Engineer: The target is ALG13, a UDP-N-acetylglucosamine transferase subunit from Digenea: MSILMASVFVTVGTTLFDQLVKVTNEPVFHAALWILGYRNLVVQYGRGTTIPCAPSDESVQKAVVELGRPVSEAYPLELSMFRYKPSIQMEIDAASLVISHGGAGTCVQALTPAGSRRLIVVINDTLLGNHQEELAFTLARGRHAVVTTPTDLTTLLLKGTSAIRSSNAQSFHEFSPDVKHFLGPSVPPEQAGFVGFHRGHPERLLAYLDERLTILR

The starting design is a 70-residue minibinder: SKTKPQIIAEELKDEIALLLKMAAKVGELGANAKGPKELVEALKAPYEFEAKFESFQKKVDKRFAELDAQ

Folding the sequences together gives this model.
Amino acid sequence: MSILMASVFVTVGTTLFDQLVKVTNEPVFHAALWILGYRNLVVQYGRGTTIPCAPSDESVQKAVVELGRPVSEAYPLELSMFRYKPSIQMEIDAASLVISHGGAGTCVQALTPAGSRRLIVVINDTLLGNHQEELAFTLARGRHAVVTTPTDLTTLLLKGTSAIRSSNAQSFHEFSPDVKHFLGPSVPPEQAGFVGFHRGHPERLLAYLDERLTILR
Amino acid sequence: SKTKPQIIAEELKDEIALLLKMAAKVGELGANAKGPKELVEALKAPYEFEAKFESFQKKVDKRFAELDAQ
């Protein structure tokens, strides 16, 4: 029997986002993802100077104990990394969770096809502009993604909450009894309140006009 | 003599035209998005259409009720 190992793809695209890459090196980040049920971590670190590095087994296990969690052995996720590739589509296709800097192309790829994976968008304060920030909030409003910051990311993965005012994490709570259901790989994204990328149903207008107002008959 | 649907359709013809234009915009989602601004607009368009369509349906229901009361 073959068991698929759930994968997380963290990407900053071709940008500099060392703050996010540093979070991926933290033992508690690996512990959070392991507890959620993820086993593989792929990090695209772009132009940054921080190199992704798996923490030691002991540091991850210490982090689990410090969180007050008994028993489960936690390990660093199996790490791979790169700066650039001609396409990131294979990494997105393999991922059950994408954690992204919020580039438009990356977000579209992560949301396609609908229901394939969860998306978390991490706002980079040093790259804040109307376009990327506005896209992230538009995705959040529609529950296409959860929006957070590098500072709050690990708390989101552990508790399902984020301290920043702009985060939409709370809007998902009615759909999941716990963070594992919310952000883990075992539940389809739609059952956890994530909305796939869709074009709406504009065809309903023509049907309504025909049936209710007899416009087309 | 016009039917009640015909009366309402004529009364709301400008709003119907607007909704048809908004529906066409939704149908272009993703095909023409070249950057973040255009993608934000494409992501918002279905929600803007659905909100306007829901408001329109309520207007239609209200107008039928008013005409039925005459």

How does it sit?

Analyst: It uses two helices. Positions up to 70 here are the binder's, and those above 100 the target's. Helix 1 lays I16, L19 and L20 along a hydrophobic strip formed by L205, L209 and I215. Helix 2 runs from P36, beside H131, to F53, F56 and F64, around Y208 and L213. Salt bridges join K44 to E134, E50 to R204 and D61 to R212. These structures and all the effects on binding, however believable, are computed rather than measured.

Engineer: What does L20V+K44H do?

Analyst: It scores below the starting design, our baseline. The shorter valine only grazes L205 and L209, while histidine stays against T138 but gives up the E134 salt bridge. Either loss could contribute.

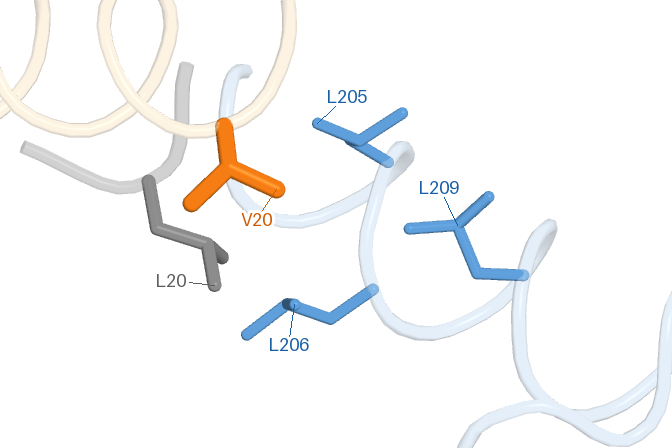
L20V beside target L205, L206 and L209, with the old side chain gray, the new one orange and target residues blue. Only one of the repeated predictions is pictured each time, with dashes for its possible hydrogen bonds; the text follows the consensus of the predictions, so the two can differ.

Engineer: What about P46R+Q57Y?

Analyst: That comes out far ahead in the prediction and becomes the baseline. Proline rests on R199, whereas arginine lies along H198 and G200 and hydrogen-bonds to H144 and the H198 backbone. Position 57 stays on Y208. Elsewhere, the G30 and A33 backbones gain hydrogen bonds to R199, and Y47 to the T138 backbone, although the E50 salt bridge goes. Arginine's reach and donor groups offer a likely explanation, but the mutations arrive together.

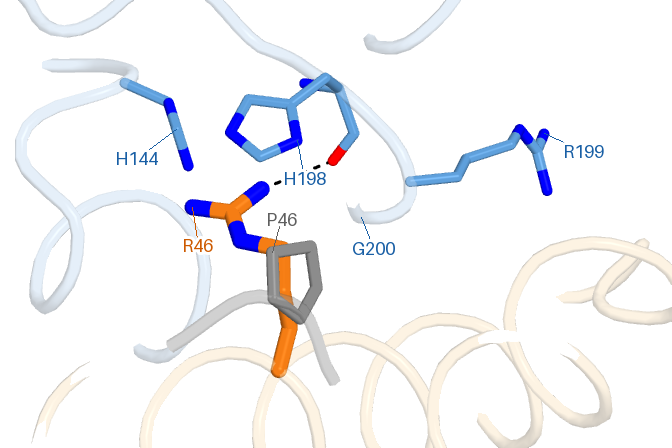
P46R with target H144, H198, R199 and G200.

Engineer: How does L20R+K37R+F53H fare?

Analyst: It is far inferior by the score. R20 leaves the target's leucines to pair with D210, which also puts it near the positive R217. H53 hydrogen-bonds to the L205 backbone but loses phenylalanine's contacts with R204 and Y208. Position 37 remains on H131. The new polar bonds probably cannot repay the lost packing.

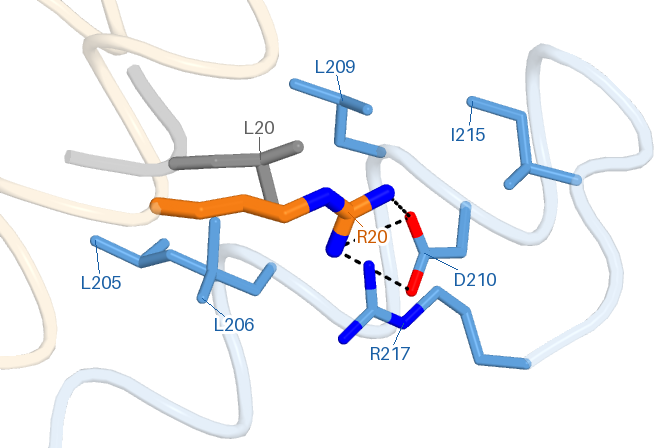
L20R with target L205, L209, D210 and R217.

Engineer: And R46L+Y57F?

Analyst: The predicted effect is strongly negative. Leucine cannot form arginine's side-chain hydrogen bonds and merely brushes H198. F57 still sits on Y208, so suspicion falls mainly on position 46.

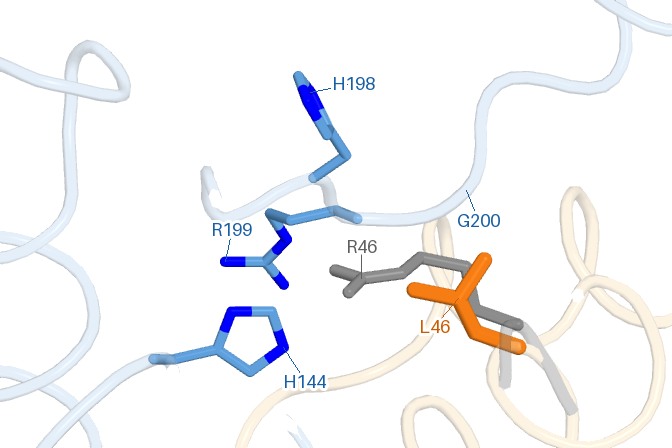
R46L with target H144, H198 and G200.

Engineer: What happens with L20F+F49V+E50Q?

Analyst: This variant scores far below the baseline. F20 adds L206 to leucine's contacts, but V49 no longer reaches L205, and Q50 loses a faint contact with H198. R46 also loses its bond to H144. Shrinking F49 may unsettle this stretch of helix 2, though no mutation is isolated.

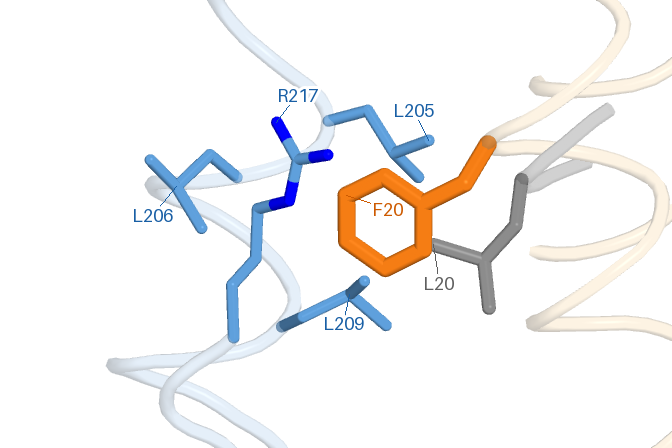
L20F with target L205, L206 and L209.

Engineer: What about P36N+Y57Q+K58E?

Analyst: It is predicted to improve binding, and all three mutations enter the baseline. At the start of helix 2, asparagine keeps proline's contacts with A104 and L135, adds H131 and Q132, and hydrogen-bonds to the backbone of G102, A104 and H131. A small amide can both donate and accept such bonds, which plausibly suits this site. Position 57 returns to glutamine, still on Y208, and position 58 has no lasting target contact either way.

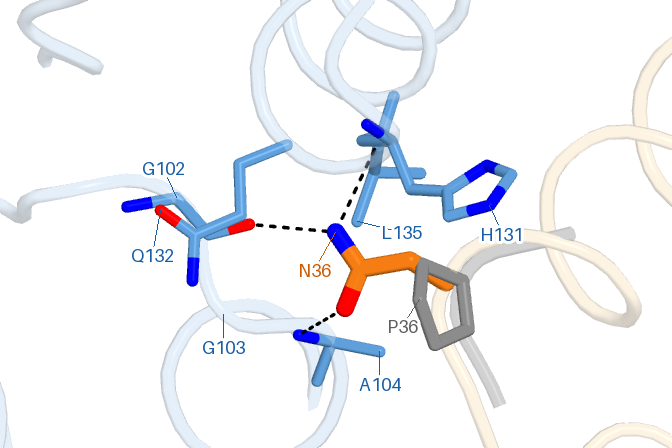
P36N with target G102, A104, H131, Q132 and L135.

Engineer: And G35T+K44E?

Analyst: It scores about level, so the baseline stays. Loop position 35 skims A104 before and after. E44 loses the E134 salt bridge and only brushes T138 and R141, suggesting that this bridge is dispensable.

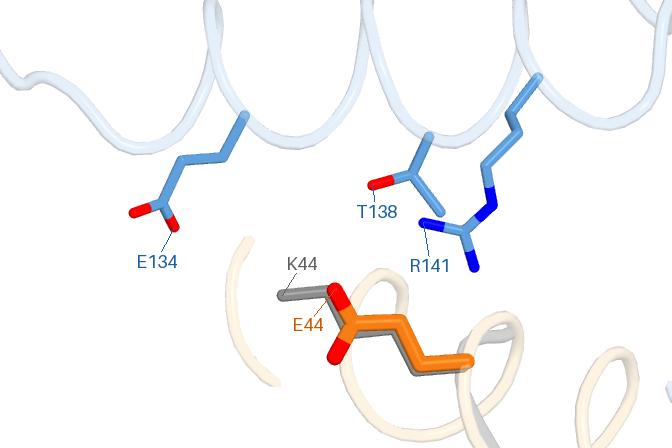
K44E with target E134, T138 and R141.

Engineer: How does R46T+Q57M compare?

Analyst: It comes out behind in the prediction. Threonine touches G200 but loses the bonds to H144 and H198, while methionine takes glutamine's place on Y208. Polarity without length seems insufficient at position 46.

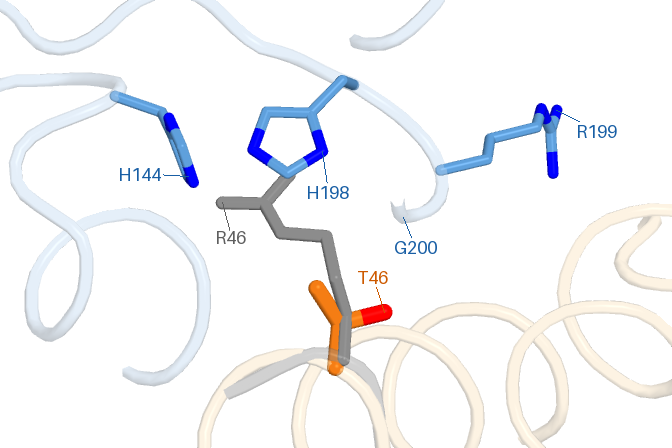
R46T with target H144, H198 and G200.

Engineer: What does A23Y+K44T+R46S do?

Analyst: It is predicted to impair binding. On helix 1, Y23 extends alanine's P202 contact to H201, L205 and L206. However, T44 drops the salt bridge and S46 has no stable hold on the target. Since K44E appears tolerated, losing R46 is the likelier cost.

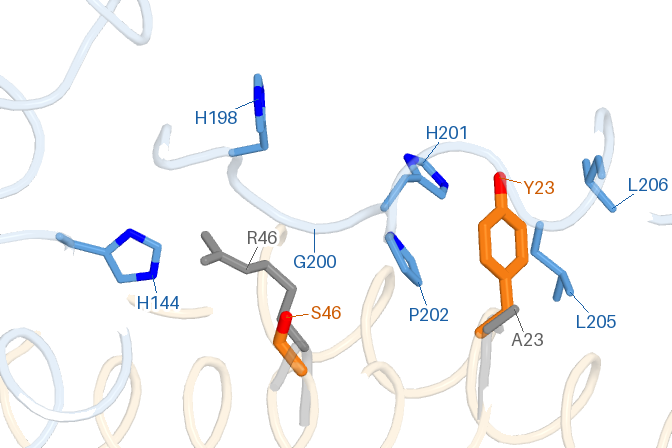
A23Y and R46S with target H144, H198, H201, P202 and L205.

Engineer: And A23L+V40K?

Analyst: That scores far below the baseline. A23 normally meets P202, and V40 lies against E134 and L135. The variant cannot be placed reliably on the target, so contacts cannot explain the drop.

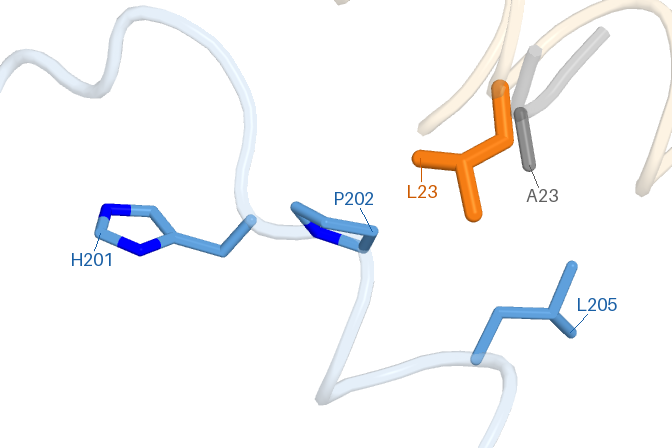
A23L with target H201, P202 and L205.

Engineer: What about G30Y+F53Y?

Analyst: By the score, it is much inferior. Y30 leans on F197 and R199, but the backbone bonds from positions 30 and 33 to R199 disappear. Y53 keeps L205 and Y208 while losing R204. Glycine may allow a close approach that a ring prevents, though the added hydroxyl at 53 could also matter.

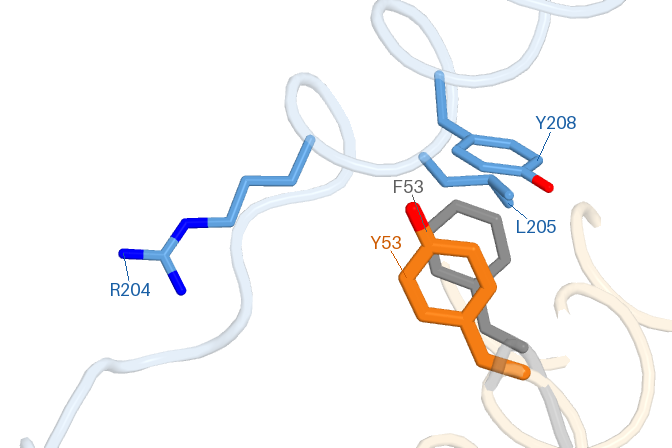
F53Y with target R204, L205 and Y208.

Engineer: How does K37H+F56Y fare?

Analyst: It comes out far behind in the prediction. Position 37 still touches H131, and Y56 keeps Y208 and L213 but loses L209. Binder E41 also ends up near the like-charged E134. A hydroxyl may be unwelcome among the leucines, but these modest shifts only partly explain so large a fall.

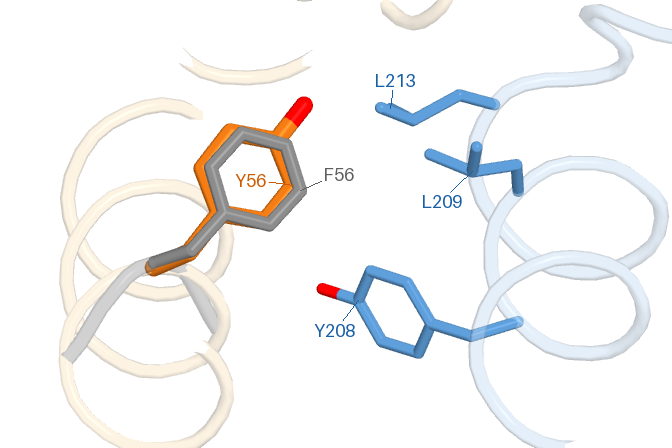
F56Y with target Y208, L209 and L213.

Engineer: What happens with K44G+Y47K?

Analyst: The predicted effect is sharply negative. The mutations remove E134's partner and the ring lying across T138, R141 and G142. No dependable arrangement emerges, so the new contacts are unknown. Ring loss and glycine's tendency to loosen helices are both possible causes.

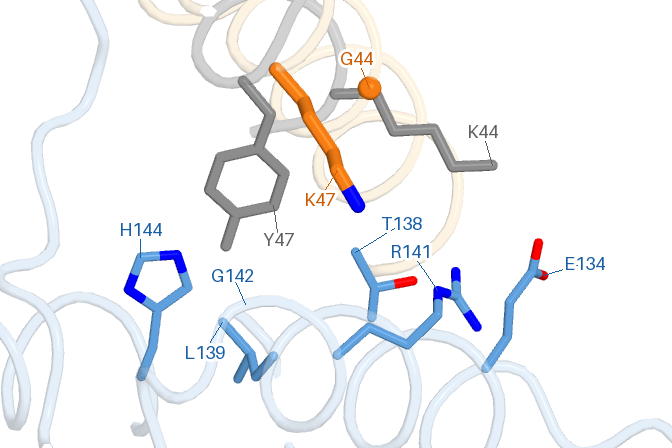
Y47K and K44G with target E134, T138, R141 and G142.

Engineer: And Y47F+D61E?

Analyst: The predicted effect is roughly neutral, and the baseline stands. Phenylalanine covers the same T138, R141 and G142 surface without tyrosine's hydrogen bond, suggesting that the hydroxyl adds little. E61 preserves the salt bridge to R212.

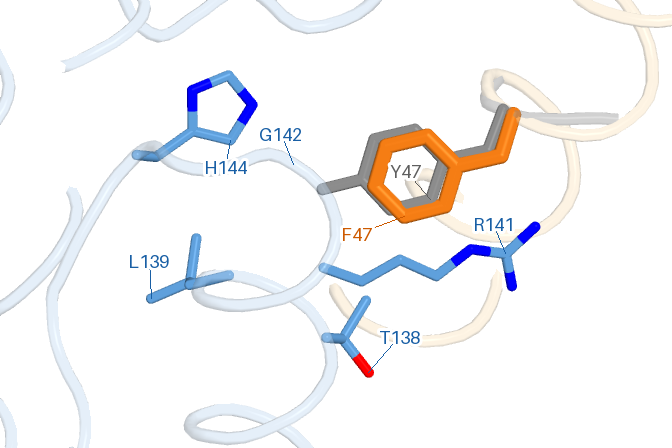
Y47F with target T138, R141 and G142.

Engineer: How does G30A+N36Y+R46Y compare?

Analyst: It is predicted to impair binding greatly. Positions 30 and 33 lose their bonds to R199. Y36 trades asparagine's backbone bonds for a bond to Q132, and Y46 rests on H144, F197 and H201 without arginine's hydrogen bonds. Bulk apparently cannot replace these polar links, although the blame cannot be divided.

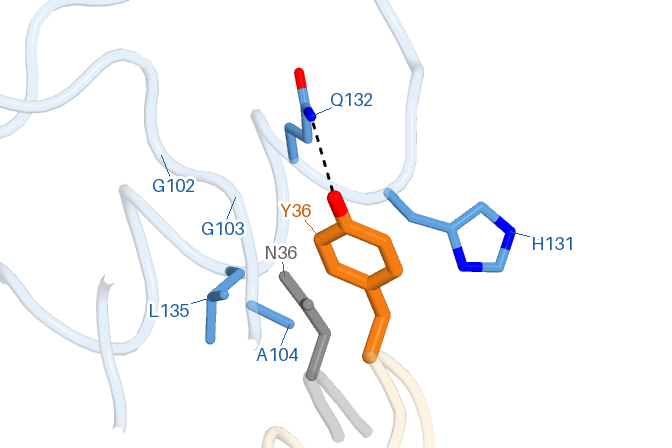
N36Y with target G103, A104, H131, Q132 and L135.

Engineer: What about Y47K+F64R?

Analyst: It scores far below the baseline. Flexible, positive side chains replace Y47, near R141, and F64, which lies on R212 and L213. Lost packing or repulsion from those arginines could be responsible, but the modelled placement is too uncertain to tell.

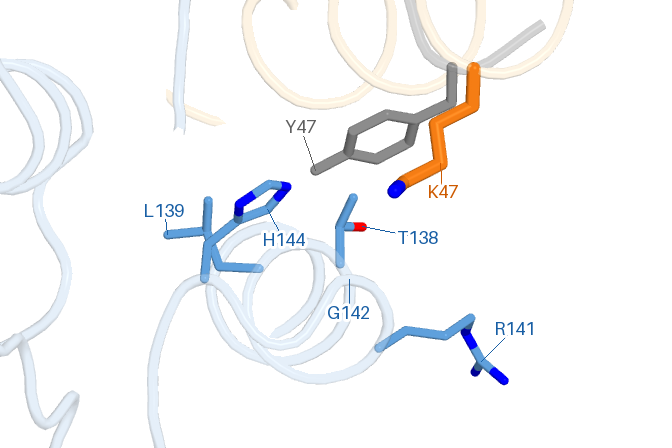
Y47K with target T138, R141 and G142.

Engineer: Which design is best overall?

Analyst: The one carrying P36N+P46R+K58E, which scores far above the start and has a confidently predicted interface: SKTKPQIIAEELKDEIALLLKMAAKVGELGANAKGNKELVEALKARYEFEAKFESFQEKVDKRFAELDAQ

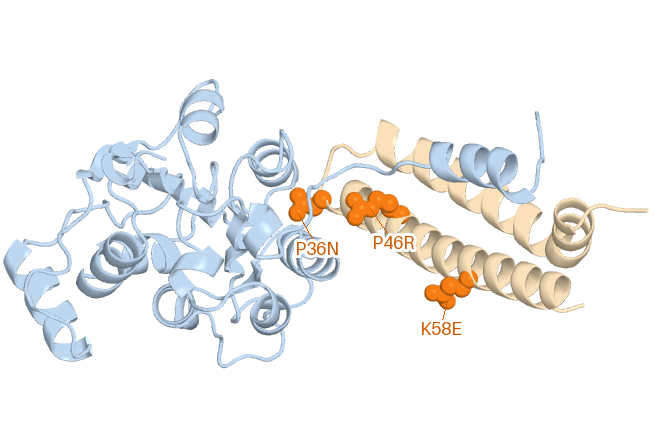
The final complex, with the target pale blue, the binder pale orange and the side chains from P36N+P46R+K58E as orange spheres.

Engineer: So what does this target want from a binder?

Analyst: The predictions favor a hydrophobic face with well-placed hydrogen bonds, although every variant combines mutations, so individual roles are inferred. The preferred polar groups are a small amide at 36 for the target backbone around A104 and H131, and a long arginine at 46 for H144 and H198. Glycine at 30 seems to let the binder's backbone meet R199.

For packing, they favor L20, F49, F53 and F56 along the target's L205 to L213 stretch, probably F64 at its end, and tyrosine or phenylalanine at 47. Either acid at 61 pairs with R212, while the salt bridge from 44 looks optional. The changes to avoid are shortening R46, putting bulky rings at 30, 36 or 46, and making the hydrophobic face smaller, more polar or charged.